# Nanobody swaps against archaeal 50S ribosomal protein L38e

Target, 50S ribosomal protein L38e from Archaea: MEVEIKEVNIMPEEITDVEKFLEIAKTRASECRIKKSGEHVKIKLRTPSKLYTLKTDSAHAEEILKQIEIEHIEM

Starting nanobody, numbered sequentially along the chain: EVQLLESGGGLVQAGDSLRLSCAASGRGASNLNMGWFRQAPGKEREFVAAITRIFDSTYYADSVKGRFTISRDNAKNTVYLQMNSLKPEDTAIYYCAAIRRLAYSRLRRRDYYDYWGQGTQVTVSS

Predicted starting complex, target first:
């Protein structure tokens, strides 16, 4: 029983629709985590059933994060 | 536990410049969103500037825009506040503040920050 491997039981899903991603953040997400690798940014929202990932660049990531009310932390 | 230590305050004349430093230490000190607040005599502590951890984006109170610059040295876990064209109205105790988790809408709120330094006095005479 491993911490990161436990996420195997969560259905991962990549989302490209920013408005849908923001709706999930507002209504279902309990955690928001960020992974920045150079200009590439992954924003991850954890819900009870799925881990949603939005892939974008630094400028767009920050614009999206400004619209998310739950706190975020760097992975 | 995170600890914040300010330095660089002093007595200067209007028009002078001064640079404040805030060194962060302790577990998790490298993952902090950091800012500066100030408190003038008889007034409440107010937002001055902030720099975010992930994007290094900077935010300023309107009263200091164009005169103050916040920056960070990640190797030293230290943020700086460069204060140029100082005015008597800038006289205050300057406090370093930090928070690990970030919501942008709360960045300017003093009650949002978890960690605080002891403050450093800046006095600007006319």

All structures and outcomes were computed rather than measured, with each effect inferred by comparing predicted interfaces.

## Round 1: F55P

The CDR2 swap F55P ranked far worse than the starting design. Phe55 had rested against the target's Lys36 and its helix residues Ser58, Ala61, Glu62 and Leu65. Proline gave no reliable pose, perhaps because this version of the binder depended on the larger ring's coverage. The baseline was unchanged.

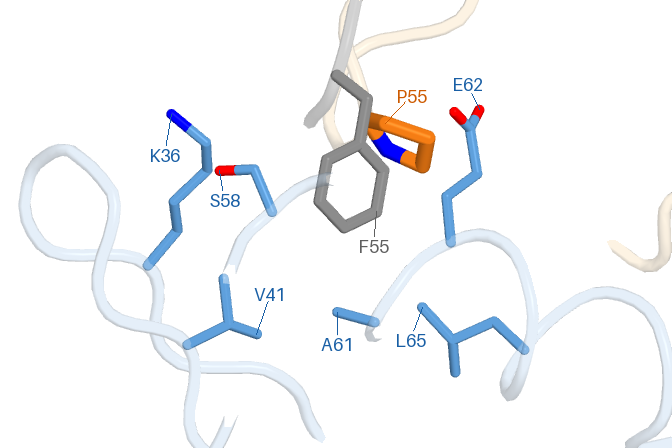
F55P laid onto the earlier pose near target Lys36, Glu62 and Leu65, with the old side chain gray, the new one orange and target residues blue. Only one of the repeated predictions is pictured each time, with dashes for its possible hydrogen bonds; the text follows the consensus of the predictions, so the two can differ.

## Round 2: Y104W

Y104W, in CDR3, underperformed by a wide margin in silico. Tryptophan kept tyrosine's packing against the target's Glu62, Leu65, Lys66 and His72, but lost the hydrogen bond to Glu62. The missing hydroxyl or the bulkier ring may have mattered, and Tyr104 stayed.

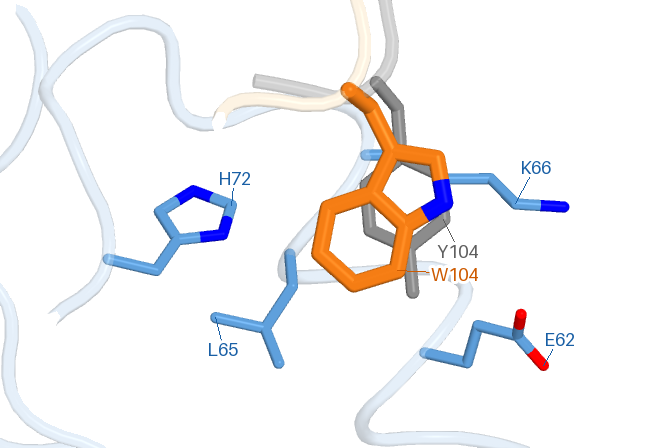
Y104W with target Glu62, Leu65, Lys66 and His72.

## Round 3: A103D

The CDR3 swap A103D was computed to be strongly unfavorable and was dropped. Ala103 had touched the target's Glu71, whereas the aspartate variant could not be placed with confidence. A carboxylate beside the target's acidic Glu69 and Glu71 would plausibly be repelled.

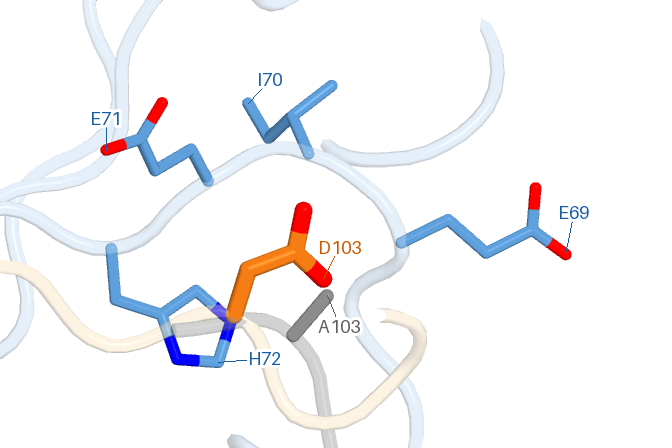
A103D with target Glu69, Ile70, Glu71 and His72.

## Round 4: A103L

A103L ranked better and became the baseline. Leucine extended alanine's contact with the target's Glu71 to Glu69, probably by covering the nonpolar stems of these glutamates without adding charge.

Nearby, the binder's Arg101 gained a salt bridge to target Glu71 and left Ile73. Binder Leu102 gave up a hydrogen bond to target His72, though their backbones stayed paired, and binder Arg106 lost its bond to the target's Glu69 backbone.

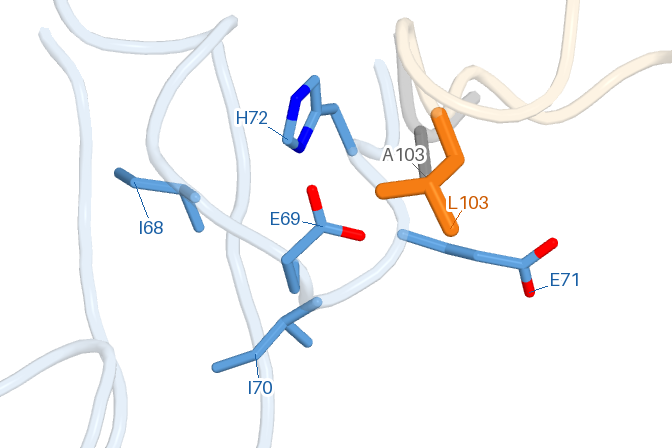
A103L with the target segment from Ile68 to His72.

## Round 5: T52R

With T52R in CDR2, the design ranked far below the baseline. Thr52 had only grazed the target's Glu62, and arginine produced no dependable pose. Its charge would seem to suit a glutamate, so the long side chain may simply have lacked room. Threonine was retained.

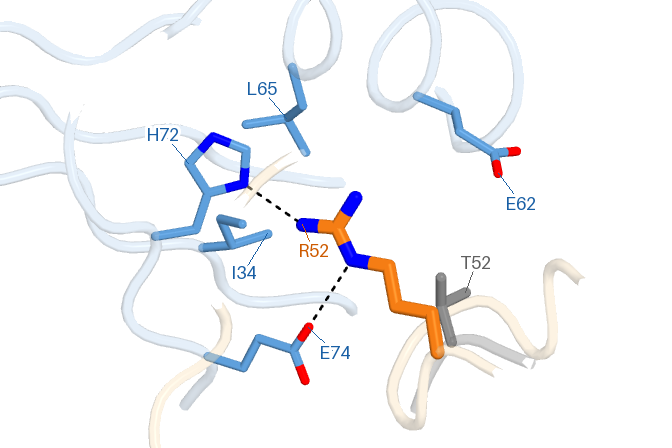
T52R with target Ile34, Glu62, Leu65, His72 and Glu74.

## Round 6: F55H, S57Y and R101V

Together, F55H and S57Y in CDR2 and R101V in CDR3 were computed to be highly unfavorable, and none was kept. The swaps altered the ring lying on the target's helix, the serine hydrogen-bonded to its Glu62 and the arginine paired with its Glu71. No convincing pose emerged, and the loss could not be assigned to any one swap.

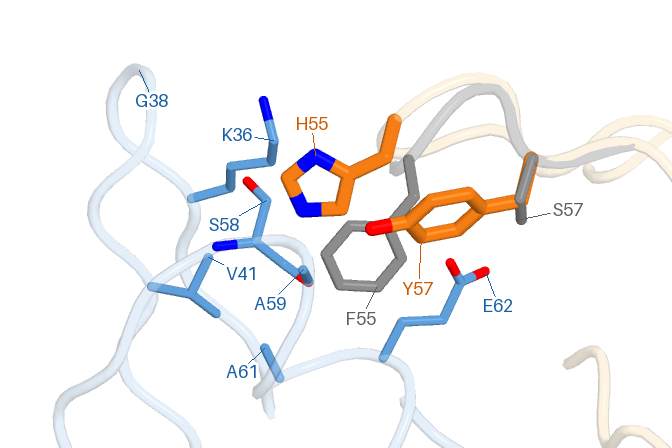
F55H and S57Y laid onto the earlier pose near target Lys36, Ser58, Ala61 and Glu62.

## Round 7: Y59V, L102F and Y112H

Y59V in CDR2, combined with L102F and Y112H in CDR3, outperformed the baseline in silico, and all three were carried forward. Tyr59 had hydrogen-bonded to the target's Glu62 and leaned on Lys66, while valine made no lasting contact. Phe102 preserved leucine's backbone pairing and packing with target His72. His112 only brushed target Glu71, to which tyrosine had hydrogen-bonded.

Elsewhere, binder Phe55 reached target Val41, binder Leu103 reached target Ile70, and binder Arg101 regained target Ile73 while losing its salt bridge. Broader nonpolar packing may have outweighed the lost polar bonds, but this round isolated no single swap.

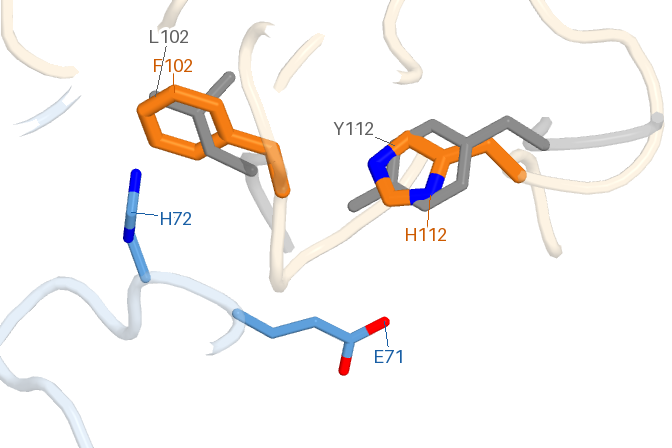
L102F and Y112H with target Glu71 and His72.

## Round 8: R101F

R101F ranked much worse, so Arg101 remained. Both side chains lay against the target's Glu71 and Ile73, and the contacts did not explain the drop. Arginine's positive charge may have suited this acidic loop even without a salt bridge.

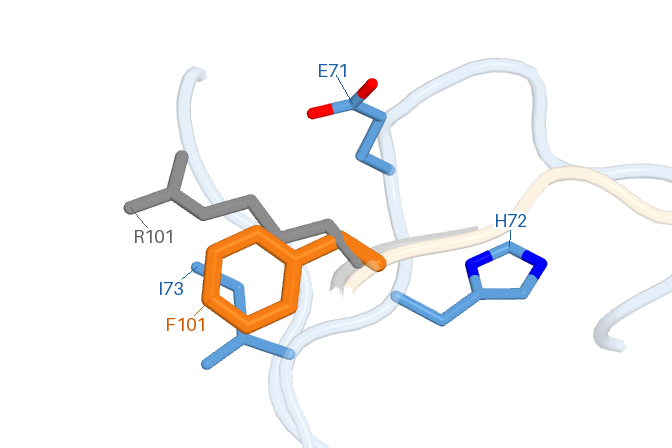
R101F with target Glu71, His72 and Ile73.

## Round 9: F55P

On the current baseline, F55P was computed to be favorable and was adopted. Proline held the target's Ser58, Ala61, Glu62 and Leu65 but gave up phenylalanine's contacts with the strand residues Lys36 and Val41. The binder's Ile54 took over target Val41, while its Tyr104 lost the hydrogen bond to target Glu62.

The same swap had ranked far worse in round 1, before Y59V, L102F, A103L and Y112H were present. Those changes may have seated the binder so that a compact, rigid ring could fit against the helix.

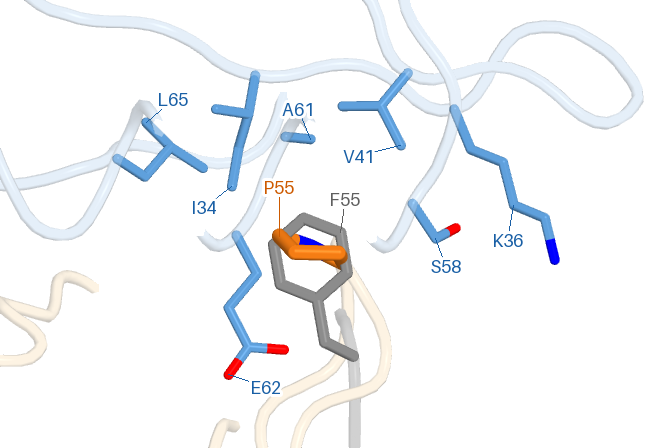
F55P with target Lys36, Val41, Ser58, Ala61, Glu62 and Leu65.

## Round 10: N31Y

The CDR1 swap N31Y left the ranking essentially unchanged and was not adopted. Tyrosine packed against the target's Glu74, which asparagine had hardly reached. Extra contact here, near the target's C-terminus, apparently added little.

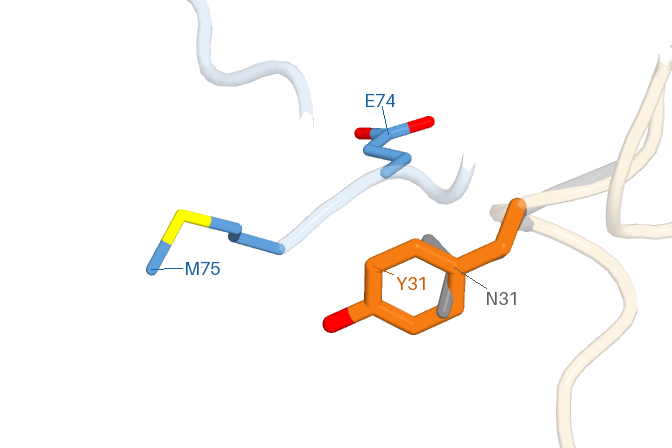
N31Y with target Glu74 and Met75.

## Round 11: L103F

L103F underperformed heavily in silico, and leucine stayed. Phenylalanine kept the target's Ile70 and Glu71 but lost Glu69. The binder's Arg101 recovered its salt bridge to target Glu71, while its Ser57 lost the hydrogen bond to target Glu62. The flat ring probably fitted this loop less well than a branched side chain.

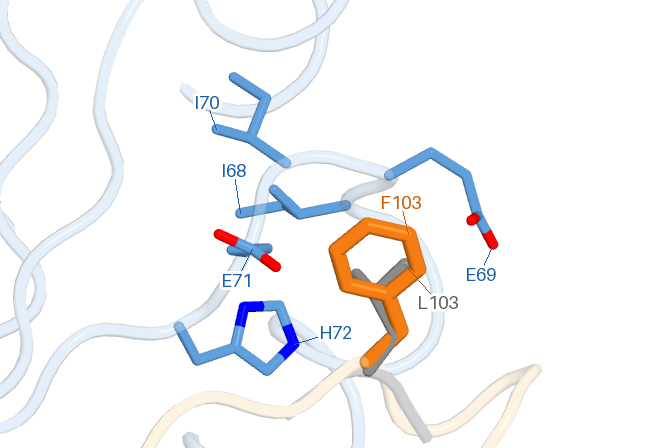
L103F with target Ile68 through His72.

## Round 12: Y104S

Y104S was computed to be very unfavorable and was discarded. Tyr104 had spanned the target's helix at Glu62, Leu65 and Lys66 and its loop at His72. With serine, the model found no trustworthy pose, suggesting that a hydroxyl without the ring could not fill this space.

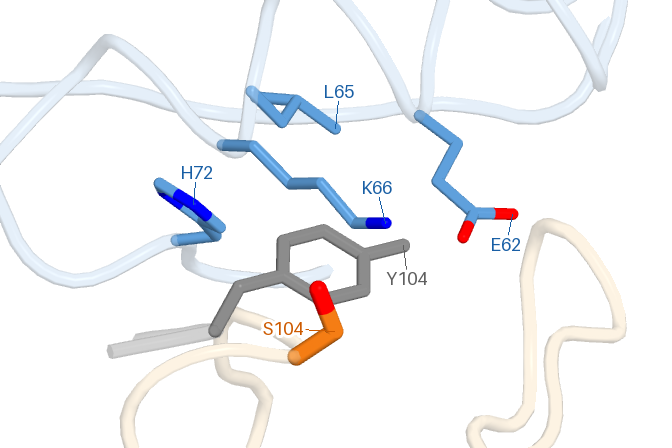
Y104S laid onto the earlier pose beside target Glu62, Leu65, Lys66 and His72.

## Round 13: F102H

F102H ranked far behind the baseline, which stood. Phe102 had packed against the target's His72 and paired with its backbone, but the histidine variant had no well-defined pose. A smaller, more polar ring may have been a poor substitute for that packing.

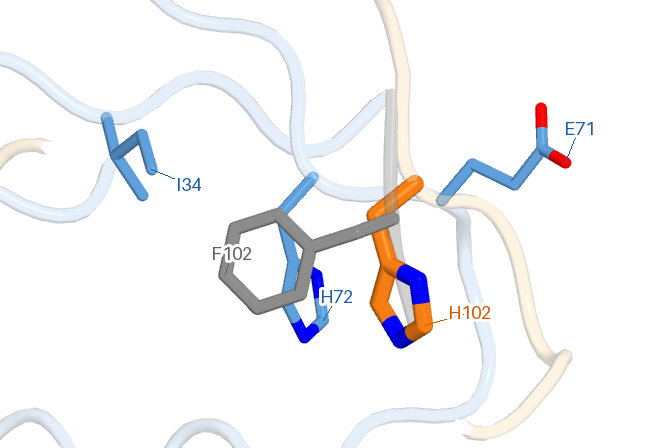
F102H laid onto the earlier pose near target Ile34, Glu71 and His72.

## Round 14: F102L

Restoring leucine with F102L was computed to be strongly unfavorable, so Phe102 was kept. Leucine maintained the packing and backbone pairing with the target's His72 and even added a hydrogen bond to it. Binder Arg100 picked up target Ile73, but binder Pro55 lost target Leu65 and binder Ser105 lost its bond to target Glu69. Leucine had served in earlier baselines, yet this one appeared to need the phenyl ring to hold its wider arrangement.

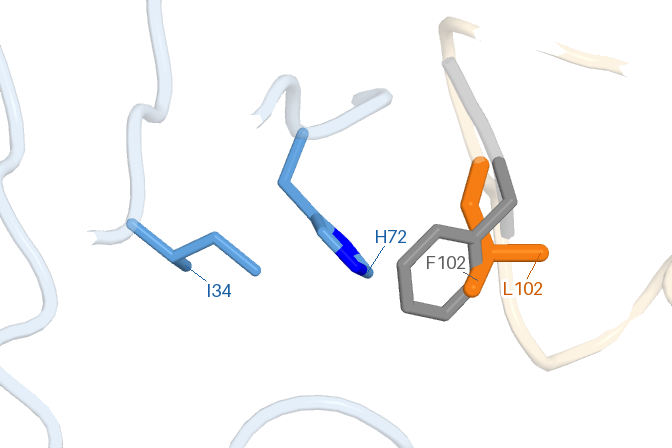
F102L with target Ile34 and His72.

## Round 15: S105K

S105K, in CDR3, fell far short of the baseline in silico and was set aside. Ser105 had hydrogen-bonded to the target's Glu69, whereas lysine found no stable partner and the binder shifted. A short hydrogen-bonding group seemed to suit this spot better than a long, charged one.

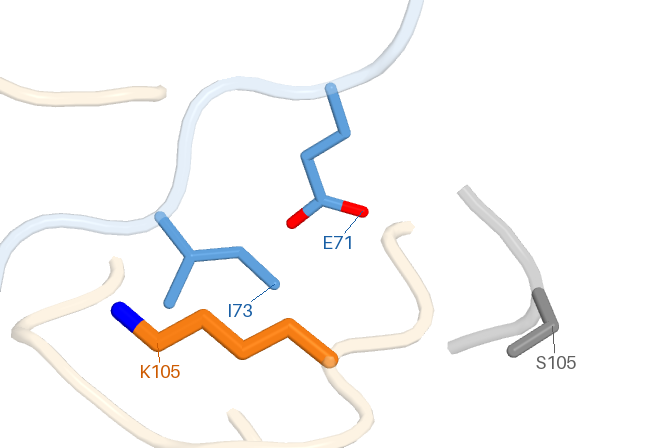
S105K with target Glu71 and Ile73, the old binder laid onto the new pose.

## Round 16: Y104F

Y104F ranked much worse, leaving tyrosine in place. The binder moved, and phenylalanine retained only the target's Lys66, losing Glu62, Leu65 and His72. The hydroxyl therefore appeared to matter, although its bond to target Glu62 was already absent from the baseline and could not explain why.

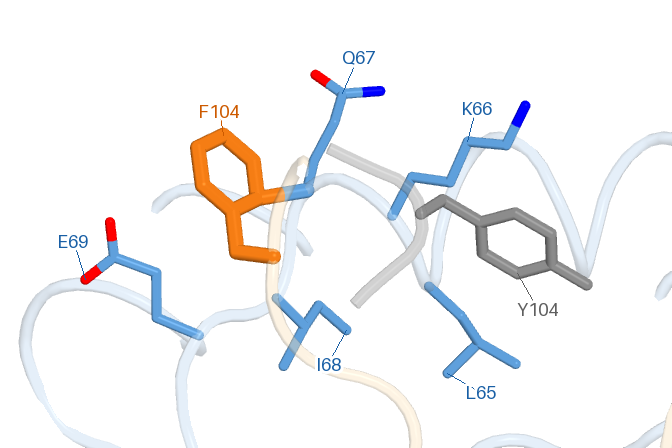
Y104F with target Leu65 through Glu69, the old binder laid onto the new pose.

## Round 17: N31R, F102L and L103N

The combination of N31R, F102L and L103N underperformed badly in silico and was not carried forward. Arg31 reached the target's Glu74 and Met75, and Leu102 again added a hydrogen bond to target His72. Asn103 traded leucine's packing on target Glu69, Ile70 and Glu71 for a bond to the Glu69 backbone.

Binder Arg100 gained target Ile73, but binder Pro55 left target Ser58 and Ala61, and binder Tyr104 left target Leu65. F102L had been very unfavorable alone, so the other swaps could not be judged separately.

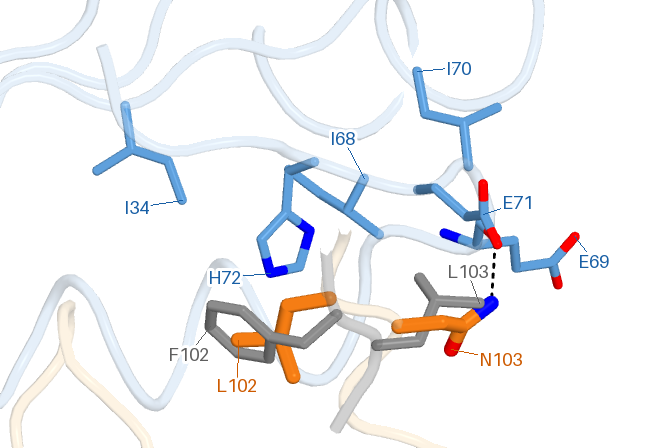
F102L and L103N with target Ile34 and Ile68 through His72.

## The final design

The best design was the baseline from round 9, carrying F55P, Y59V, L102F, A103L and Y112H. It ranked far better than the start, and its interface was predicted with confidence.

Final nanobody: EVQLLESGGGLVQAGDSLRLSCAASGRGASNLNMGWFRQAPGKEREFVAAITRIPDSTVYADSVKGRFTISRDNAKNTVYLQMNSLKPEDTAIYYCAAIRRFLYSRLRRRDHYDYWGQGTQVTVSS

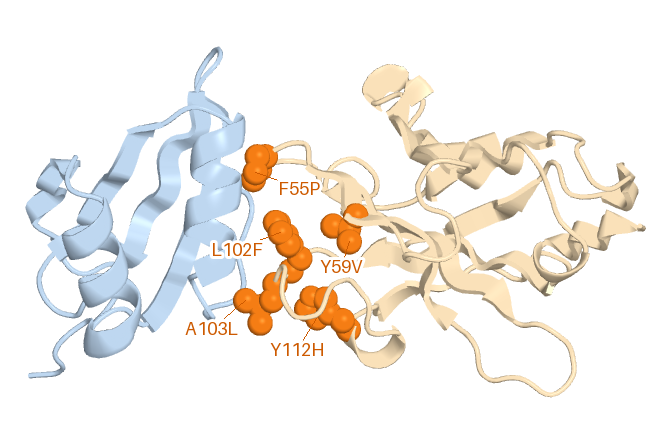
The final complex, with the target pale blue, the binder pale orange and side chains that differ from the start as orange spheres.

## What this target wants from a binder

Along the target's Glu69 to Ile73 loop, the predictions favored a closely fitted CDR3. Arg101 lay over target Glu71 and Ile73, and Phe102 supplied a nonpolar ring and backbone pairing at target His72. A medium, branched Leu103 covered target Glu69 to Glu71, and a small, polar Ser105 bonded to Glu69. Tyr104 linked this loop to the target's helix and outranked every replacement tried.

In CDR2, the favored design placed a hydrophobic Ile54 on the target's Ile34, Lys36, Val41 and Glu74, with Arg53 forming a salt bridge to Glu74, though neither position was varied. Ser57 hydrogen-bonded to target Glu62. Pro55 suited the helix, but was favored only after other swaps were in place.

The predictions argued against an acid or a phenyl ring at binder position 103, long basic side chains at 52 and 105, phenylalanine at 101, and histidine or leucine in place of Phe102. Added hydrogen bonds and salt bridges did not reliably improve the ranking, and the favored designs kept their packing on both the target's helix and its loop.